# Designing a minibinder against the bacterial Pathogenicity locus protein

Pathogenicity locus target sequence: MAFSSNEKELLRTVKGVGPKVIARLEELGFSGFEELAEADARDITKAISEELGASCWRNSPMARAAIEGAIRLAQEKSEGKGS

Starting minibinder sequence: SVEGMSDEEVAAYVVDFVNFQYDFSGEEKDRKEALALVKKLGPAQNKEVARYGFRAFAELAKQFKKASSSEEVAAIFAKSLQDQIAFVKKVLAQ

Structure prediction before any mutation:
């Protein structure tokens, strides 16, 4: 599962969100902004750390800030889709 | 801190920090070089590199807070990975 090219382009505008961070999100099973908009940044950074068997992602305020920015973008782009 | 970690945990942290910097910089050639070099470290050297890593991690957090663009963040993490490579080379040369 993967984000669309347009979604990846938008995500890359977020501070700290580059191609490899996007790939980590896809590895967790995110493939669209509707899914990402519902996520919790701490759950994501913890899940990445657990998948890697490592602690830097879980312990990083910079990684959390980047993921929070990505979620905020996804929420903004999902806004107004209803009705 | 390093003092509470097993040798295996210290070695894993050294690798973890390489990959963490790669995740935010995307510098594949530097990642490959760093991983090849850290394989050569013994336990005492791994502790020295890990202590460096904790200091570098804290500095990255400060620099990230000041950064204003994705390009600036990528450059900060790329530089940090290059600096780790230089430090590992110095430790190996001892």
């Amino acid at each position: 599962m993967a984000f669309s090219s347009n979604e990846k382009e938008l995500l890359r505008t977020v501070k700290g969100v580059g191609p490899k961070v996007i790939a980590r999100l896809e590895e967790l099973g995110f493939s669209g902004f509707e899914e990402l908009a519902e996520a919790d940044a701490r759950d994501i950074t913890k899940a990445i750390s657990e998948e890697l068997g490592a602690s830097c992602w879980r312990n990083s305020p910079m990684a959390r800030a980047a993921i929070e920015g990505a979620i905020r973008l996804a929420q903004e782009k999902s806004e107004g889709k209803g009705s | 801190s390093v003092e509470g970690m097993s040798d295996e945990e210290v070695a894993a942290y050294v690798v973890d920090f390489v990959n963490f910097q790669y995740d935010f910089s995307g510098e594949e050639k530097d990642r490959k070089e760093a991983l090849a070099l850290v394989k050569k470290l013994g336990p005492a050297q791994n502790k020295e590199v890990a202590r460096y890593g904790f200091r570098a991690f804290a500095e990255l957090a400060k620099q990230f807070k000041k950064a204003s663009s994705s390009e600036e963040v990528a450059a900060i993490f790329a530089k940090s990975l290059q600096d780790q490579i230089a430090f590992v080379k110095k430790v190996l040369a001892q």

All structures and binding effects here are model predictions, and experiments might show otherwise.

## Helices 1 and 3 around the target's Cys56 and Trp57

The first design puts arginine in place of the binder's Tyr22, which hydrogen-bonds to the target's Lys20, and histidine in place of Phe24, which lies against the target's Gly16, Val21, Trp57 and Ala63. It scores below the starting design. Arg22 brings a positive charge close to Lys20, while His24 gains a backbone hydrogen bond to Gly16 but loses Val21. Charge repulsion, poorer nonpolar contact or both could be responsible.

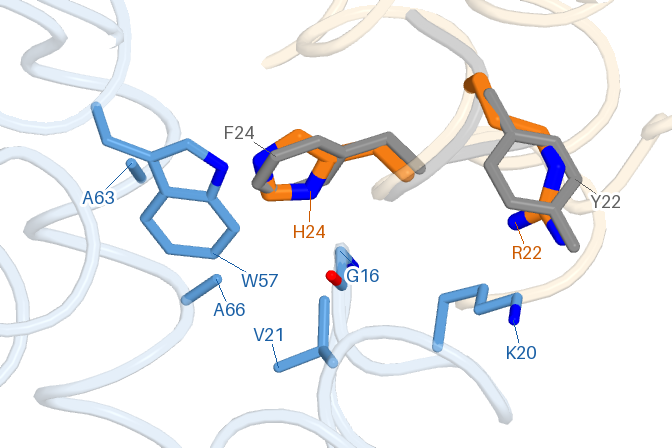
Arg22 and His24 near the target's Gly16, Lys20, Val21 and Trp57, with old side chains gray, new ones orange and target residues blue. Throughout, dashed lines are the polar contacts of just the one model drawn; the text follows the consensus of the predictions, so the two can differ.

Next, isoleucine goes in place of Phe24, and phenylalanine in place of Ser70, a helix 4 residue that hydrogen-bonds to the backbone of the target's Arg12 and Val14. Predicted affinity decreases sharply. The model cannot place this binder reliably, and the two changes cannot be judged separately.

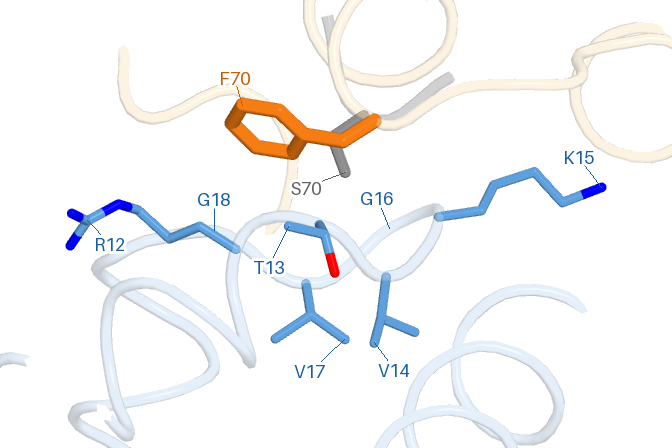
Phenylalanine in place of Ser70, beside target residues Arg12 through Gly18.

On helix 3, histidine in place of Phe57 alters a ring that touches the target's Cys56, Ser60 and Met62. This design is expected to be a stronger binder and becomes the running best. His57 keeps all three neighbors and adds a hydrogen bond to Ser60, suggesting that a polar ring suits the spot beside this hydroxyl.

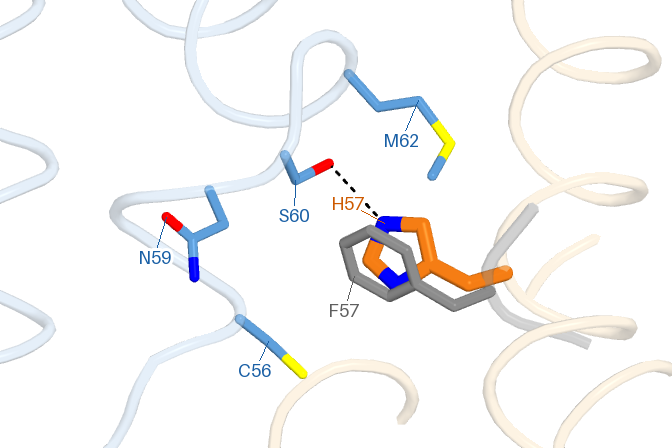
Histidine in place of Phe57, with the target's Cys56, Ser60 and Met62.

The following design has phenylalanine in place of Asp23 and isoleucine in place of Phe24. Asp23 forms a salt bridge with the target's Arg24 and a hydrogen bond to Trp57, one of Phe24's partners. The pair scores below the running best. Phe23 spreads across the target's Lys20, Val21, Arg24, Ile48, Leu52 and Trp57, whereas Ile24 reaches only Trp57. The added surface apparently fails to repay the lost polar bonds and aromatic contacts.

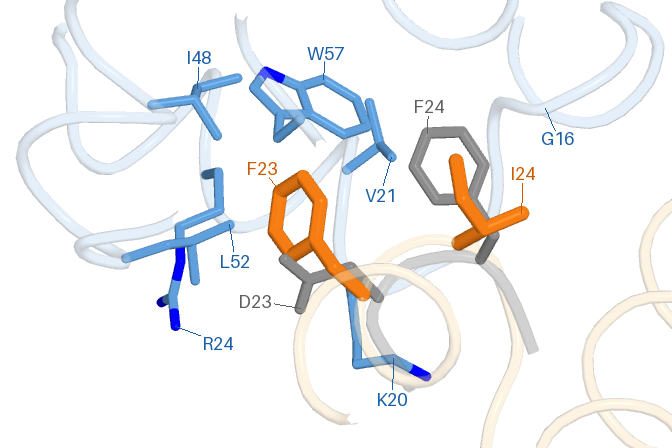
Phe23 and Ile24 among the target's Val21, Arg24, Ile48, Leu52 and Trp57.

The binder's Phe20 rests against the target's Cys56, Trp57, Ser60 and Ala63. With methionine in place of Phe20, the design is expected to be a much weaker binder. Met20 retains only Cys56 and Ser60, so a flexible chain seems a poor substitute for a broad ring here.

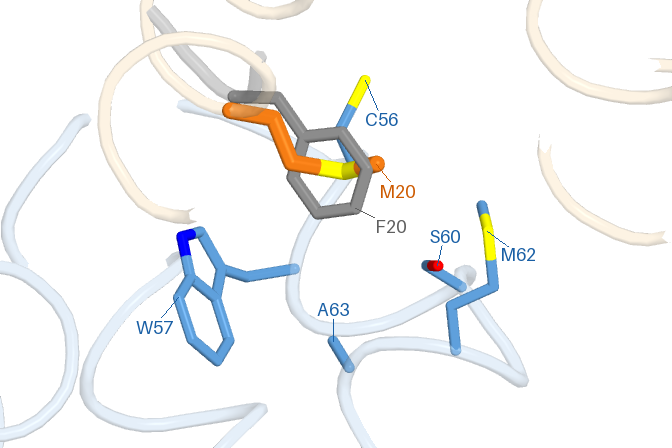
Methionine in place of Phe20, near the target's Cys56, Trp57, Ser60 and Ala63.

Lysine in place of Asp23 reverses the charge facing the target's Arg24. Predicted affinity decreases steeply, and no dependable bound arrangement emerges. The likely cause is that an attraction to Arg24 turns into repulsion.

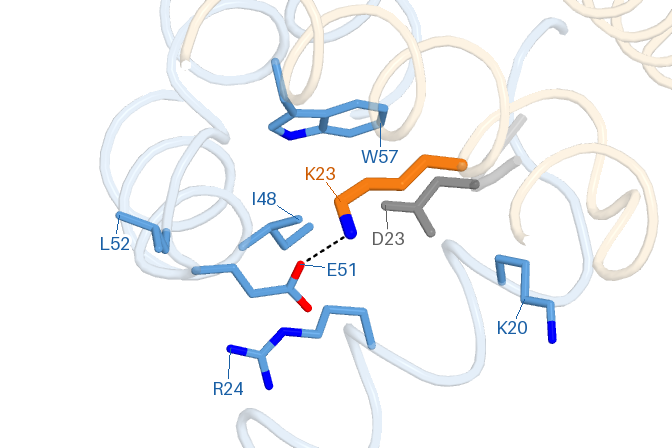
Lysine in place of Asp23, near the target's Lys20, Arg24 and Trp57.

## Helices 3 and 4 along the target's Lys15 and Met62

The binder's Phe64 touches the target's Lys15, Met62 and Ala65, and hydrogen-bonds to Lys15 through its backbone. Histidine in place of Phe64 scores below the running best. The backbone bond survives, but contact with Ala65 is lost. Unlike at position 57, the smaller ring finds no new polar partner, which may explain the difference.

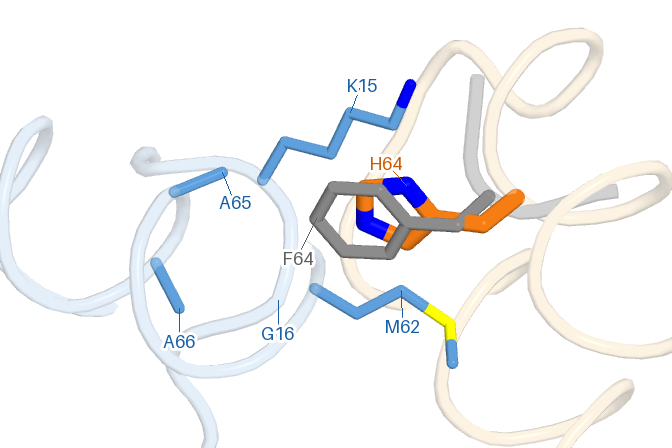
Histidine in place of Phe64, with the target's Lys15, Met62 and Ala65.

Another design has phenylalanine back in place of His57, which bonds to the target's Ser60, and aspartate in place of Ser70, which bonds to the backbone of the target's Arg12. Predicted affinity decreases. The Ser60 bond disappears, and Asp70 bonds to the backbone of Gly18 instead of Arg12. The earlier comparison at position 57 suggests that the reversion contributes, but aspartate's own effect is unknown.

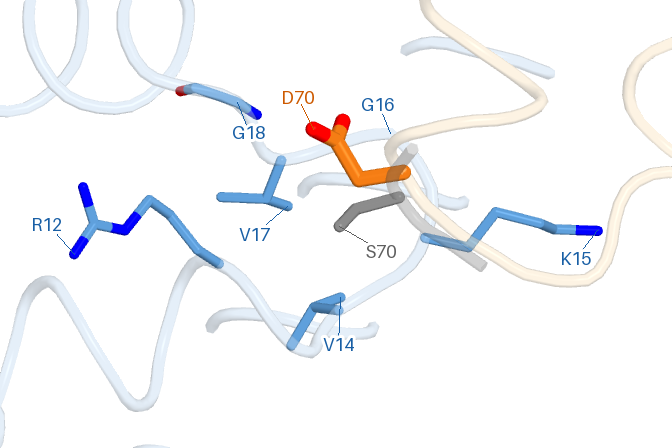
Aspartate in place of Ser70, near the target's Arg12, Val17 and Gly18.

On helix 3, isoleucine goes in place of Ala61, which touches the target's Met62, and glutamate in place of Lys65, which only grazes the target's Lys15. The design scores above the running best, and both changes carry forward. Ile61 reaches the target's Pro61 as well as Met62. Glu65 remains at the fringe, though its charge may suit Lys15 better. Either change could supply the gain.

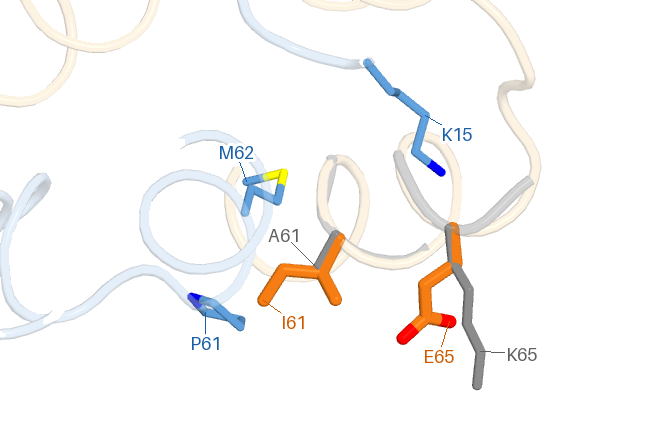
Ile61 and Glu65 facing the target's Lys15, Pro61 and Met62.

In this running best, the binder's Ser70 bonds to the backbone of the target's Arg12 and Val14. With glutamate in place of Ser70, predicted affinity increases, and the change is kept. Glu70 gives up those bonds and lies along the target's Val17 and Gly18. Its longer reach may help, as may an acidic group near a lysine- and arginine-rich stretch, although no salt bridge appears.

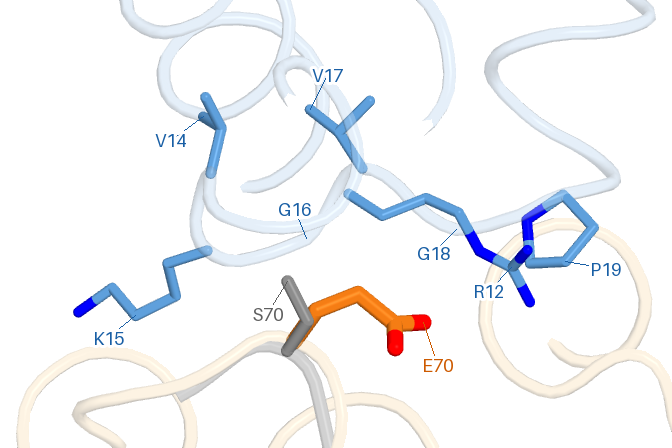
Glutamate in place of Ser70, beside target residues Arg12 through Pro19.

Methionine in place of Ile61 changes the side chain covering the target's Pro61 and Met62. This design is expected to be a weaker binder. Met61 touches the same pair, while the binder's His57 loses Met62 and its Phe20 gains it. These contacts offer no clear explanation, though the stiffer, branched isoleucine may fit more snugly.

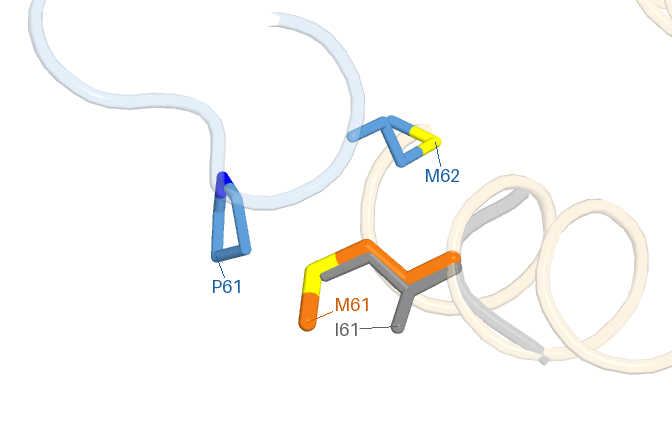
Methionine in place of Ile61, against the target's Pro61 and Met62.

## Helix 1 and the loop after helix 3

The binder's Asp16 touches the target's Ala54 and Cys56 and hydrogen-bonds to Ser55 and to the backbone of both Ser55 and Cys56. Tyrosine in place of Asp16 scores far below the running best, and the complex can no longer be modelled with confidence. A bulky ring probably cannot reproduce the bonds of a compact carboxylate.

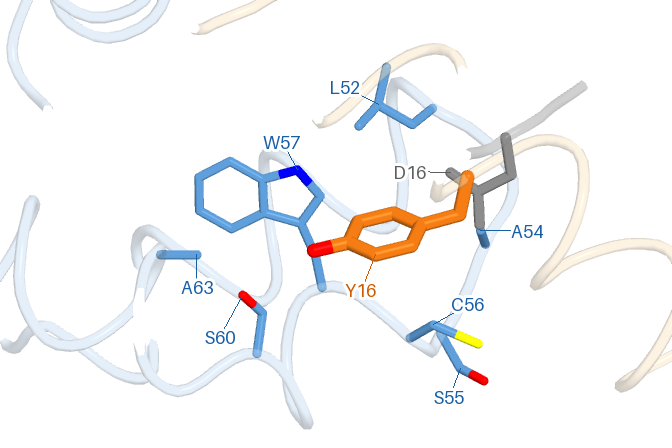
Tyrosine in place of Asp16, near the target's Ala54, Ser55 and Cys56.

Leucine in place of Ala67 enlarges a loop residue whose backbone bonds to the target's Lys15. Predicted affinity is essentially unchanged, so the running best keeps alanine. Leu67 makes the same bond and adds nothing, as fits a contact that does not use the side chain.

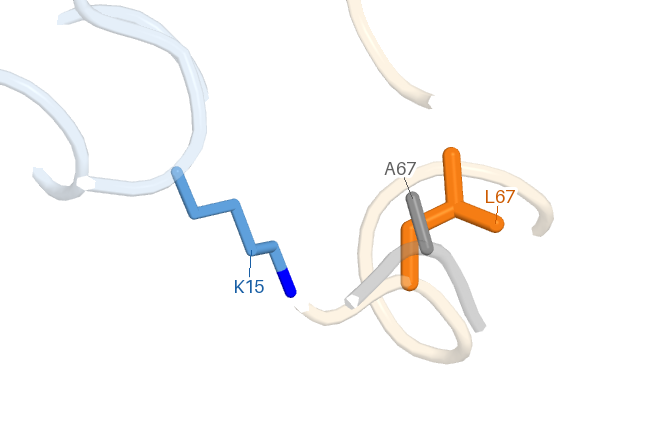
Leucine in place of Ala67, next to the target's Lys15.

Threonine in place of Phe24 alters the contact with the target's Gly16, Val21, Trp57 and Ala63. The design is expected to be a far weaker binder, and its position on the target is uncertain. This change isolates position 24 and suggests that the patch needs a large nonpolar ring, consistent with the designs carrying histidine or isoleucine there.

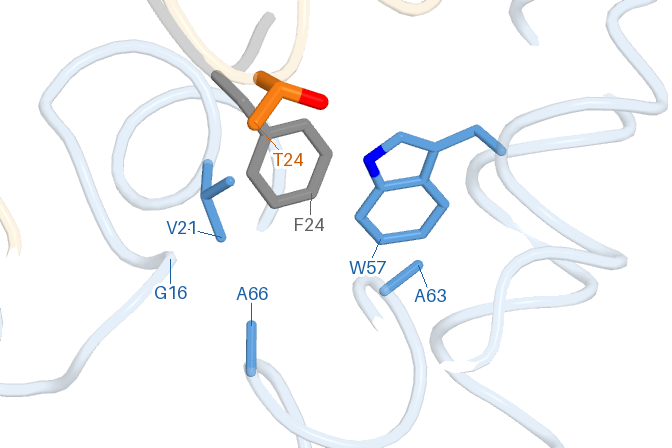
Threonine in place of Phe24, with the target's Gly16, Val21, Trp57 and Ala63.

Lysine in place of Asp23, the partner of the target's Arg24 and Trp57, now comes with glutamate in place of Leu60, which touches the target's Met62 from helix 3. Predicted affinity decreases greatly, with no trustworthy model of the complex. Lys23 alone had a similar effect earlier, so little can be concluded about Glu60.

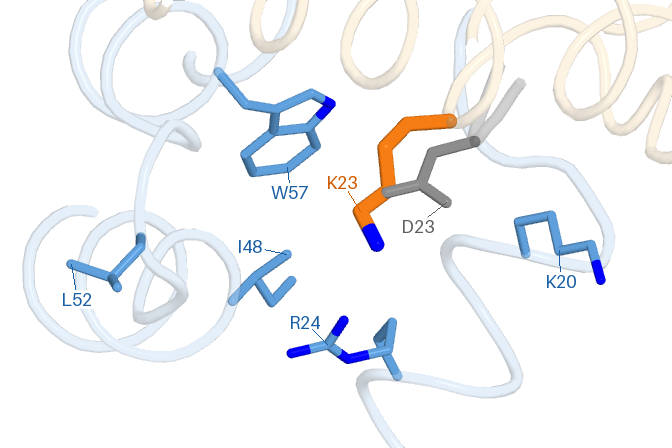
Lysine in place of Asp23, beside the target's Arg24, Leu52 and Trp57.

Lysine in place of Asp23 is then tried alone on the present running best, where aspartate still bonds to the target's Arg24 and Trp57. It scores far below that design. This time the model does place the binder: Lys23 touches Trp57, but the salt bridge and hydrogen bond are gone. The binder's Phe20 also loses Ala63, Phe24 loses Val21 and His57 loses its Ser60 bond, suggesting that Asp23 helps seat the wider interface.

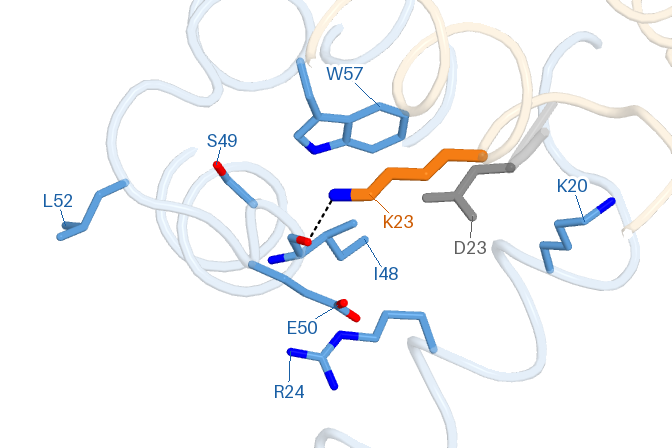
Lysine in place of Asp23, with the target's Lys20, Arg24, Ile48 and Trp57.

## The interface as a whole

The best design overall carries His57, Ile61, Glu65 and Glu70. It is expected to be a much stronger binder than the starting design, and its interface is modelled confidently.

Final minibinder sequence: SVEGMSDEEVAAYVVDFVNFQYDFSGEEKDRKEALALVKKLGPAQNKEVARYGFRAHAELIKQFEKASSEEEVAAIFAKSLQDQIAFVKKVLAQ

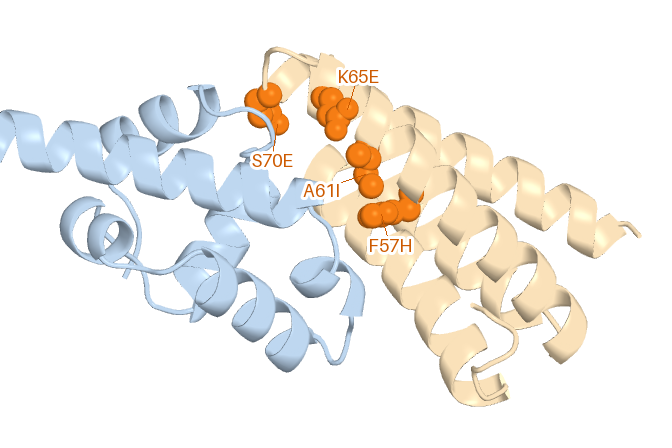
The final complex, with the target pale blue, the binder pale orange and side chains that differ from the start as orange spheres.

The predictions favor a helix 1 with two aromatic rings and two short acids. The binder's Phe20 and Phe24 cover the surface around the target's Trp57 and Ala63, Asp16 bonds to Ser55 and Cys56, and Asp23 pairs with Arg24 and Trp57.

On helix 3, they favor histidine at position 57 beside the target's Ser60, isoleucine over methionine at 61, and phenylalanine at 64 against the target's Met62 and Ala65. Glutamate is preferred to serine at 70, while Glu65 has support only together with Ile61. Loop position 67 accepts alanine or leucine. The binder's Tyr13, Tyr22, Leu60, Val73 and Phe77 also make contact, but none is changed on its own.

The predictions argue against a positive charge facing the target's Arg24, a bulky ring at binder position 16, and smaller or more flexible replacements for the phenylalanines at 20, 24 and 64.